Nanobody mutations against a DUF6809 family protein

The site on this DUF6809 family protein from Dysosmobacter sp. posed a mixed chemical problem. Its largely helical surface interleaved acidic side chains with aromatic and aliphatic ones, so a nanobody had to cover greasy patches without stranding nearby charges. All structures and binding effects described here came from structure prediction, and none from an experiment.

Target sequence: MNDAFLTQLFYLALDATKPPADPRIQAAQQELQELERKWTQTMGPRFVERYQAAEYRANSWQEEAAFLQGLRWGVHLMLSALPYGSSSDTSAP

Starting nanobody: DVQLVESGGGLVQPGGSLRLSCAYSGSHVYLLKADWYRQAPGKERELVAGIRRRFFGLADSTNYADSVKGRFTISRDSAKNTVYLQMNSLKPEDTAVYYCNALLRTGYDIPNYWGQGTQVTVSS

The two are predicted to dock like this:
């Protein structure tokens, strides 16, 4: 499976995944936005923009890798649960 | 090669609306962050609006300059590889060249791109 297809799958999954309606996650997202606003006021918008770009460059591959590893573990689990050749080789006495 | 192309600028009367588009081209190109900037004659380029993708469980984050809050809306459509800036209730002080800036995943690299700009003129 080539890397271009796996990257495409990752971004398709991101776009298809809705944020959960968990109030704790929503509250954390709101706090993050307020801190970004204050940070922008303190350090200036160019500093915050540079930091965010650097953060994406440093970290974006990790989220993709975690997604793909989870997918690989899921496939391994399902394959471990299936008999080879879609039939059991057990003989009844 | 990736290209970033703005469109949708033009001449509009005060109180009018325009929708700017920023289309990014290329196979297997994914948007991480996009910003709209503007530069009026004799002034410095200023950030107008930004949108950035967050990952699983998190909605996109948006931010706006105080001068445009409530009037402008940034959005994206990944199926069309396009970022939009909806500009409502336009004022003469919104007259500027508008530039799209995008942080795009392109293969193994995450380069930053600028468009060539699109002119917006608000005049009666």
């Amino acid at each position: 499976m080539n890397d271009a297809f796996l990257t495409q799958l990752f971004y398709l999954a991101l776009d298809a995944t809705k944020p959960p309606a968990d109030p704790r996650i929503q509250a954390a997202q709101q706090e993050l936005q307020e801190l970004e606003r204050k940070w922008t006021q303190t350090m200036g918008p160019r500093f915050v923009e540079r930091y965010q770009a650097a953060e994406y460059r440093a970290n974006s591959w990790q989220e993709e890798a975690a997604f793909l590893q989870g997918l690989r573990w899921g496939v391994h689990l399902m394959l471990s649960a299936l008999p080879y050749g879609s039939s059991s080789d057990t003989s009844a006495p | 090669d990736v290209q970033l192309v703005e469109s949708g600028g033009g001449l509009v009367q005060p109180g009018g609306s325009l929708r700017l588009s920023c289309a990014y081209s290329g196979s297997h190109v994914y948007l991480l962050k996009a910003d709209w900037y503007r530069q009026a004659p004799g002034k410095e380029r200023e950030l107008v609006a930004g949108i950035r993708r967050r990952f699983f469980g998190l909605a996109d984050s948006t931010n706006y300059a105080d001068s445009v809050k409530g009037r402008f809306t940034i959005s994206r459509d990944s199926a069309k590889n396009t970022v939009y800036l909806q500009m409502n209730s336009l004022k003469p002080e919104d007259t500027a060249v508008y530039y799209c800036n995008a942080l795009l995943r392109t293969g193994y690299d995450i380069p930053n791109y600028w468009g060539q700009g699109t002119q917006v003129t608000v005049s009666s």

Residues are numbered sequentially along each chain, not by an antibody scheme. Each design was built on and compared with the working design, the best one up to that point.

1. R52K shortened a CDR2 arginine that formed a salt bridge with target Glu36, packed against Gln52 and Tyr56, and hydrogen-bonded to the latter. Computed binding was about unchanged, and the starting sequence remained the working design. Lysine kept only the packing on target Tyr56, which suggested that this salt bridge was dispensable.

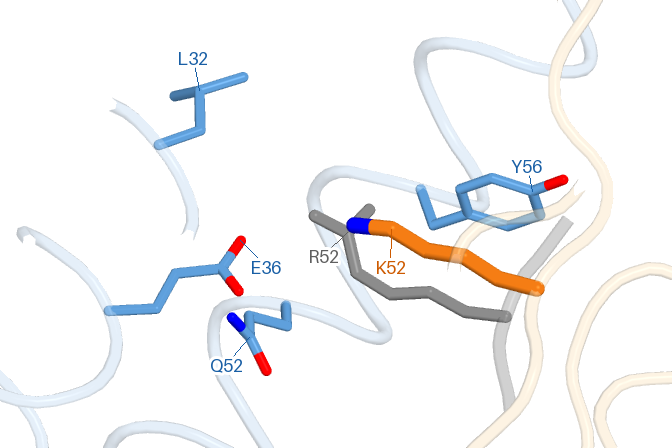
R52K near target Glu36, Gln52 and Tyr56, with the old side chain in gray, the new one in orange and target residues in blue. Dashes in these pictures mark polar contacts in a single prediction; the text counts only contacts that most of the models share.

2. L32I altered a CDR1 leucine resting on target Tyr11. The design came out level in the prediction and was set aside. Isoleucine reached both Tyr11 and Tyr56 of the target, but binder Phe55 left target Phe10 and Leu14, so gains and losses may have cancelled.

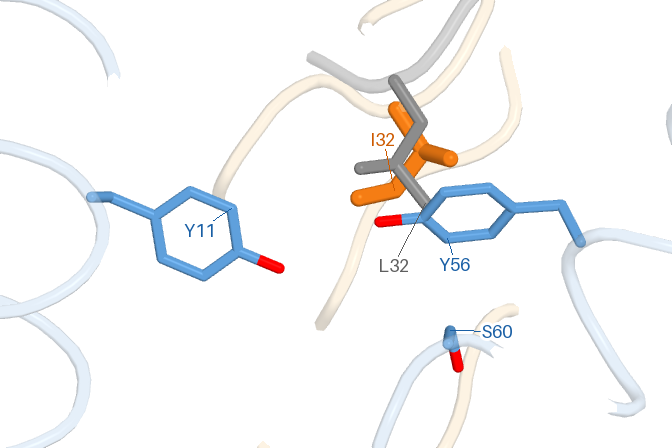
L32I beside target Tyr11, Tyr56 and Ser60.

3. L58V/T106S/P111G trimmed three side chains. Binder Leu58 in CDR2 lay against target Gln29, while in CDR3 Thr106 had no stable partner and Pro111 grazed target Arg57. The design scored about even and was not kept. The smaller residues behaved much like the originals, apparently because these peripheral positions needed little bulk.

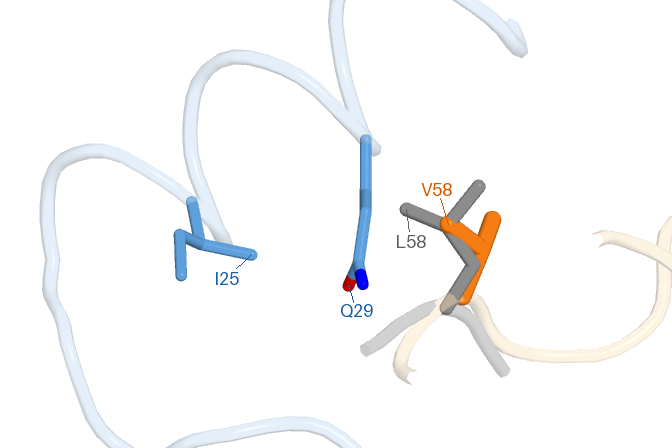
L58V with target Ile25 and Gln29.

4. Y30E/A59I replaced a CDR1 tyrosine packed against target Thr7, Gln8 and Tyr11, and a CDR2 alanine that skimmed target Pro19 and Gln29. Computed binding went down, and the pair was dropped. The nanobody could not be placed reliably. Trading an aromatic ring for a carboxylate on an acidic target was a plausible cause, though the bulkier residue 59 could also have contributed.

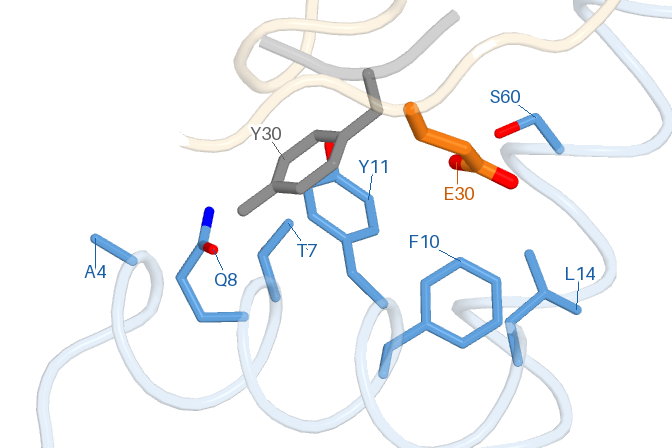
Y30E among target Thr7, Gln8, Tyr11 and their neighbors.

5. L58Q put an amide where the binder's leucine leaned on target Gln29. The prediction hardly moved, and the working design stood. Glutamine hydrogen-bonded to the same residue, so polar and nonpolar contacts seemed to serve equally well there.

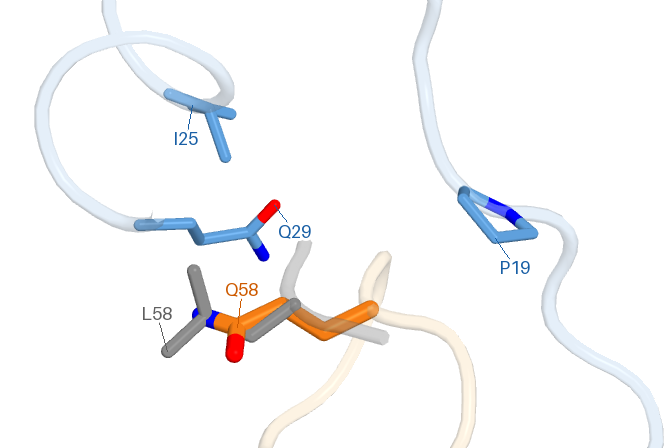
L58Q near target Pro19, Ile25 and Gln29.

6. R54L/R105G/I110M changed both CDR2 and CDR3. Binder Arg54 paired with target Glu36 and packed on Leu32, Arg105 paired with target Glu64, and Ile110 held target Arg57 through packing and a backbone hydrogen bond. This was a far poorer predicted binder and was discarded. No dependable arrangement of the complex emerged. Removing positive charges that faced acids may have mattered, but the mutations could not be judged separately.

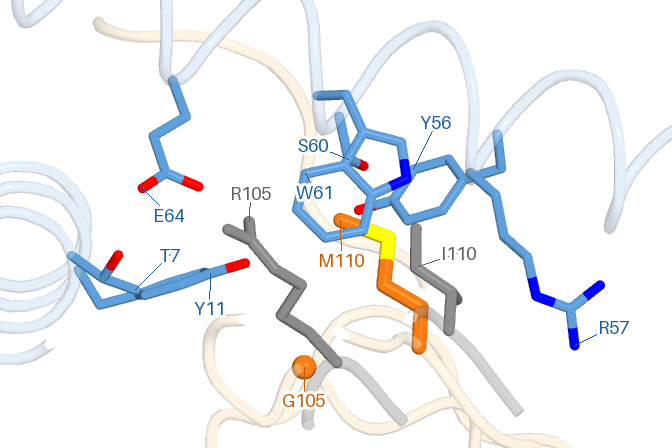
I110M and R105G with target Arg57, Trp61, Glu64 and nearby residues.

7. N112Y enlarged a CDR3 asparagine that only brushed target Arg57. It came out ahead in the prediction and became the working design. The tyrosine packed on target Ala53, whose small side chain probably left room for a ring. CDR2 contacts also shifted, away from target Phe10 and toward Asn59 and Glu63, so the benefit may not have been purely local.

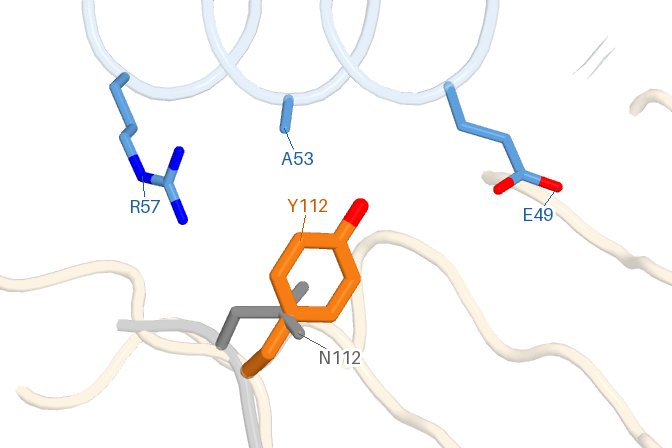
N112Y beside target Glu49, Ala53 and Arg57.

8. R52I made a hydrocarbon of the CDR2 arginine, which was bonded to target Glu36 and Tyr56 and packed on Gln52. The design scored below the working design and was rejected. Isoleucine packed on target Gln52 and Tyr56 but made no polar contact. Since lysine had lost the same bonds without penalty, a short, branched, wholly nonpolar side chain was the likelier problem.

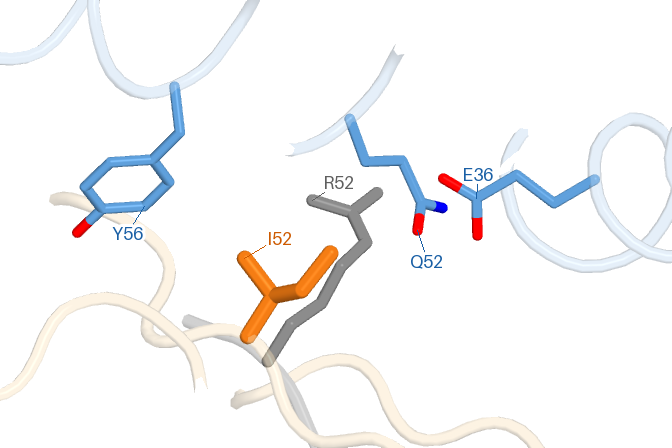
R52I with target Glu36, Gln52 and Tyr56.

9. F55L removed a CDR2 ring that by then spread across target Glu55, Tyr56, Asn59 and Glu63. Computed binding fell, so phenylalanine stayed. Leucine retained only target Glu63, and probably covered too little of the helix in this arrangement of the loop.

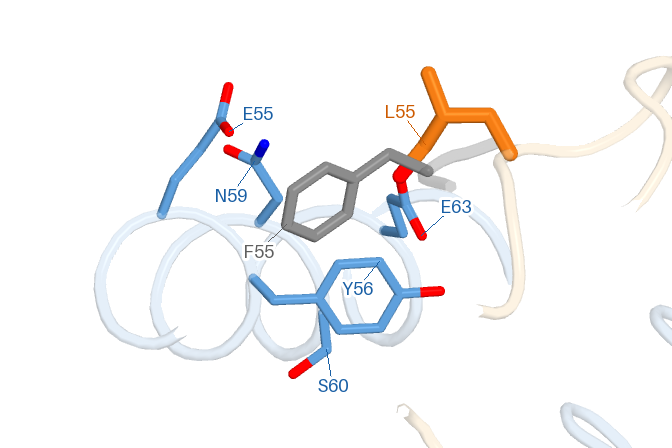
F55L facing target Glu55, Tyr56, Asn59 and Glu63.

10. Y30I/R53K changed two residues that lay against target Tyr11. Binder Tyr30 also touched target Thr7 and Gln8, while Arg53 in CDR2 formed a salt bridge with target Asp15 and a backbone hydrogen bond to Tyr56. The design scored about the same and was not adopted. Ile30 packed on target Phe10, Tyr11 and Leu14, and Lys53 kept the backbone bond but paired with target Glu63. Alternative partners seemed to compensate for those lost.

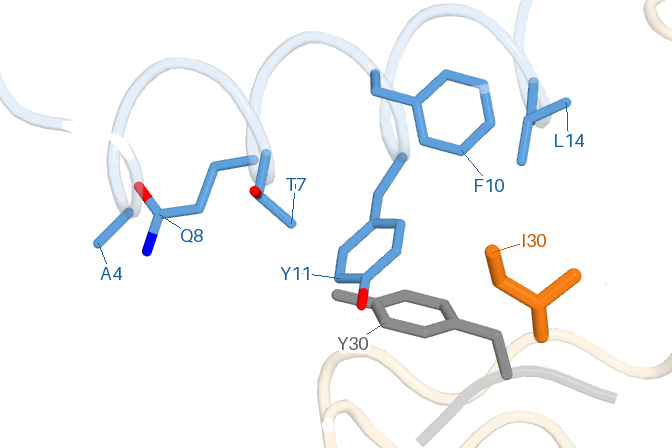
Y30I with target Phe10, Tyr11, Leu14 and neighboring residues.

11. R54H replaced the CDR2 arginine that packed on target Leu32 and paired with Glu36. Predicted binding held steady, and the working design was unchanged. Histidine lost both contacts and merely grazed target Gln29. This salt bridge therefore looked nonessential, making its loss alone an unlikely explanation for design 6.

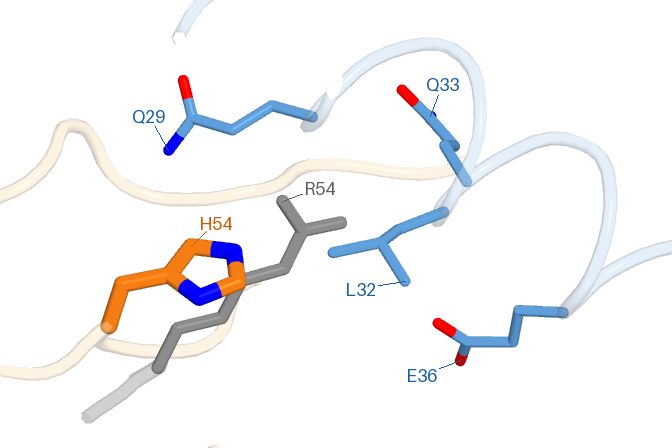
R54H near target Gln29, Leu32, Gln33 and Glu36.

12. V29S/L58M changed a CDR1 valine with no lasting target contact and the CDR2 leucine on target Gln29. The result was a better predicted binder, and both mutations were carried forward. Met58 still packed on target Gln29, and Ser29 only skimmed target Tyr11. Nearby, binder His28 gained a hydrogen bond to target Gln8, and Tyr30 moved onto target Leu14 and bonded to Asp15. A resettled CDR1 may have explained the gain, though neither mutation was tried alone.

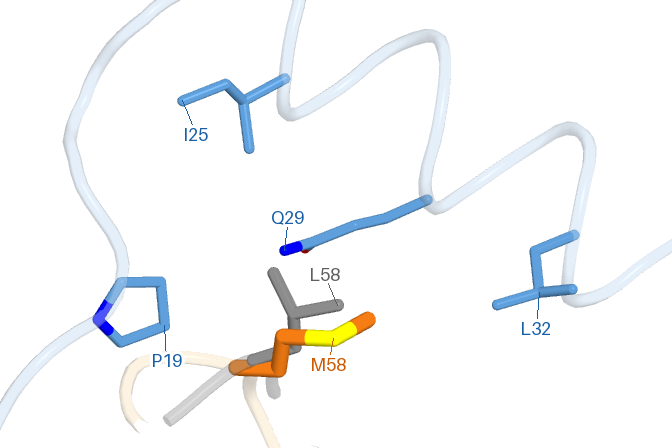
L58M with target Pro19, Ile25, Gln29 and Leu32.

13. Y30H/F55I/F56W exchanged three aromatic residues. Binder Tyr30 packed on target Tyr11, Leu14 and Asp15, also hydrogen-bonding to the last, and Phe55 now touched the target only lightly. Phe56 in CDR2 sat among target Phe10, Ala13, Leu14, Thr17, Glu63 and Phe67. The design came out far behind in the prediction and was abandoned. His30 and Trp56 kept most of the old partners, Trp56 added a hydrogen bond to target Thr17, and Ile55 grazed target Glu63. These contacts did not explain so large a drop.

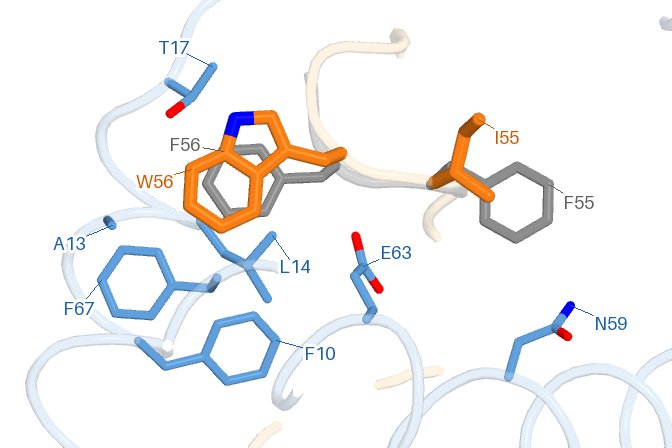
F56W and F55I with target Phe10, Leu14, Thr17, Glu63 and Phe67.

14. Y30H was tried alone, at the tyrosine lying on target Tyr11, Leu14 and Asp15. It scored below the working design and was not kept. Histidine preserved the hydrogen bond to target Asp15 but no longer packed against it. The smaller ring may have fitted less closely in these surroundings.

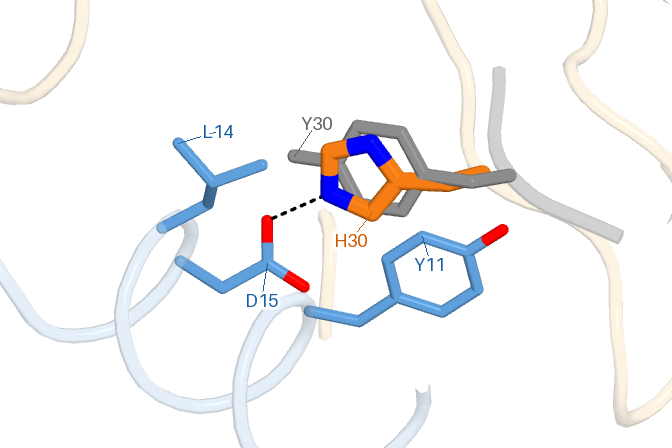
Y30H beside target Tyr11, Leu14 and Asp15.

15. Y30H/L32D/R52Y combined that same CDR1 mutation with changes at binder Leu32, now resting on target Tyr56, and Arg52, which contacted target Glu36, Gln52 and Tyr56. Computed binding went up, and all three entered the working design. His30 touched only target Tyr11, while Asp32 packed on target Tyr56 and hydrogen-bonded to it. Tyr52 lay along target Gln52, Glu55 and Tyr56, bonding to Glu55, and binder Lys33 gained a salt bridge to target Glu49. Because His30 alone had been unfavorable, the gain probably came from this mix of packing and polar bonds, without any one mutation being clearly responsible.

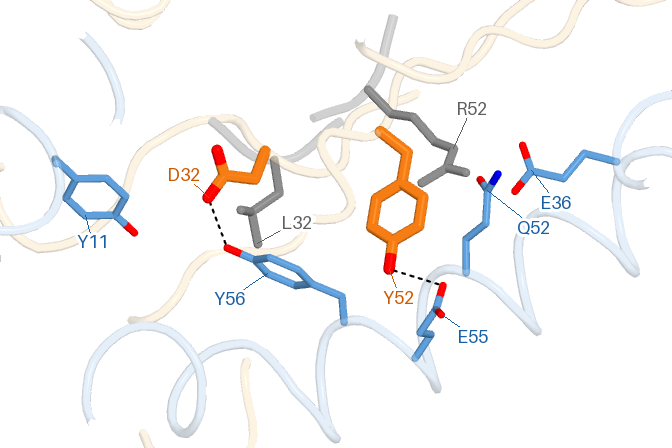
R52Y and L32D with target Tyr11, Glu36, Gln52, Glu55 and Tyr56.

16. P111I replaced the CDR3 proline at the edge of target Arg57. It scored far below the working design, so proline was retained. The prediction found no convincing placement for the nanobody. Glycine had been tolerated here in design 3, which pointed to isoleucine's branched bulk or backbone preferences more than to a strict need for proline.

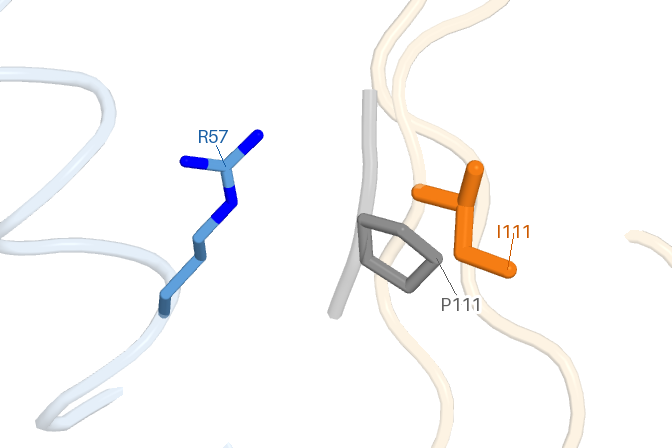
P111I next to target Arg57.

17. S27Q/Y112E changed a CDR1 serine with a backbone hydrogen bond to target Gln8, and the CDR3 tyrosine, which now packed on target Glu49 and hydrogen-bonded to it. Computed binding dropped sharply, and the pair was rejected. Gln27 had no stable contact, and Glu112 only brushed target Arg57. Losing the ring and bringing an acid near target Glu49 was a likely cause, consistent with design 7, although S27Q may have shared the blame.

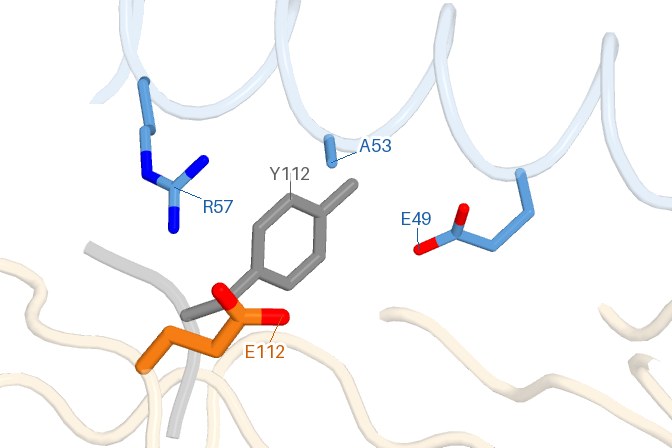
Y112E with target Glu49, Ala53 and Arg57.

18. F55I/Y108N removed rings from CDR2 and CDR3, where binder Phe55 packed on target Glu63 and Tyr108 on target Trp61. The design came out roughly even in the prediction and was not taken further. Both replacements barely reached those partners. Phe55 had a smaller footprint than in design 9, which may explain why it could now be spared.

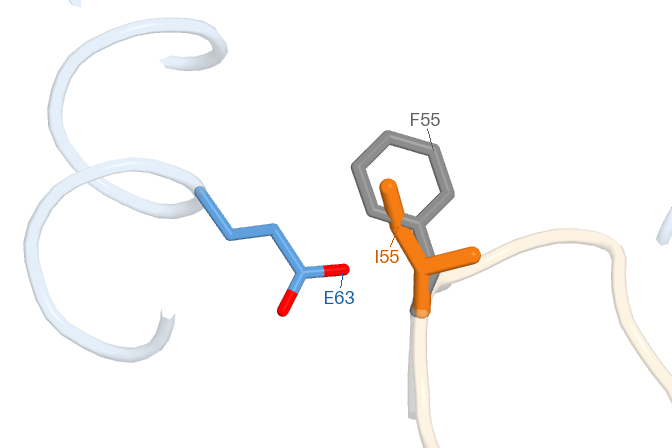
F55I beside target Glu63.

19. F56W enlarged the CDR2 ring packed on target Leu14, Thr17 and Glu63. This was a poorer predicted binder, and phenylalanine was kept. Tryptophan retained the backbone hydrogen bond to target Glu63 but packed only on Leu14, and binder Arg53 lost its salt bridge to target Glu63. The larger ring probably disturbed the loop's fit, as it may have in design 13.

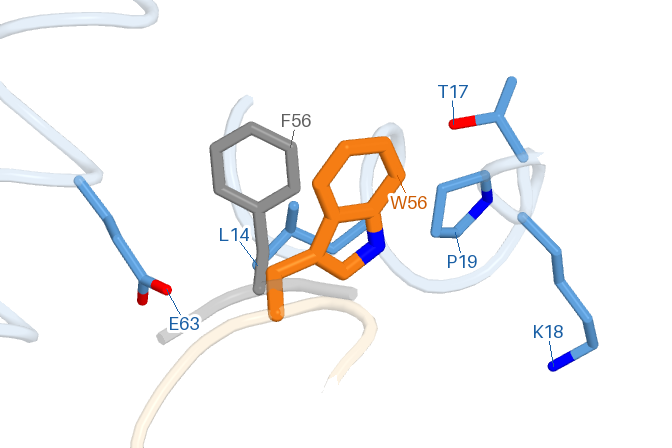
F56W with target Leu14, Thr17, Lys18, Pro19 and Glu63.

The best overall was design 15, carrying V29S/Y30H/L32D/R52Y/L58M/N112Y. It was a far better predicted binder than the starting nanobody, although its modelled interface was only moderately certain.

Final nanobody: DVQLVESGGGLVQPGGSLRLSCAYSGSHSHLDKADWYRQAPGKERELVAGIYRRFFGMADSTNYADSVKGRFTISRDSAKNTVYLQMNSLKPEDTAVYYCNALLRTGYDIPYYWGQGTQVTVSS

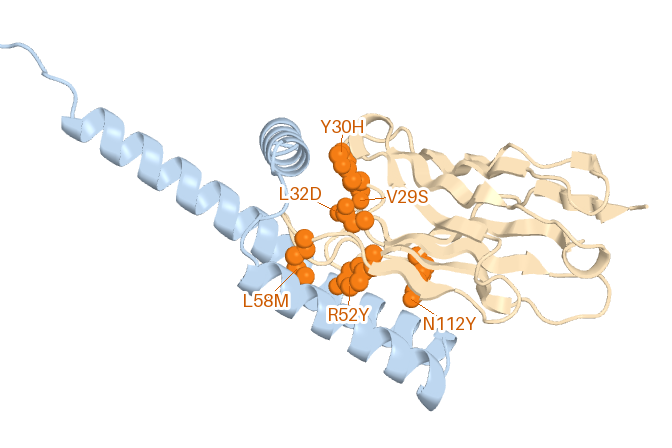
The final complex, with the target in pale blue, the binder in pale orange and side chains that differ from the start as orange spheres.

The predictions favored broad coverage of the target helix running from Glu49 to Glu64. Target Tyr56 was the hub, contacted by binder Asp32, Lys33, Tyr52, Leu103, Arg105 and Ile110. Tyrosine, offering both a flat face and a hydrogen bond, suited binder position 112 beside target Glu49 and, together with Asp32 and His30, position 52 beside target Glu55. Binder position 56 preferred phenylalanine to tryptophan against target Leu14 and Thr17.

Binder Lys33, Arg53 and Arg105 supplied positive charges for target Glu49, Glu63 and Glu64, although their individual worth was not isolated, and the salt bridges to target Glu36 appeared expendable. Binder position 58 accepted varied side chains, while the value of a ring at 30 or 55 depended on its surroundings. The predictions argued against isoleucine at binder positions 52 and 111, tryptophan at 56 and, less certainly, glutamate at 30 or 112 or the combined replacement of Arg54, Arg105 and Ile110.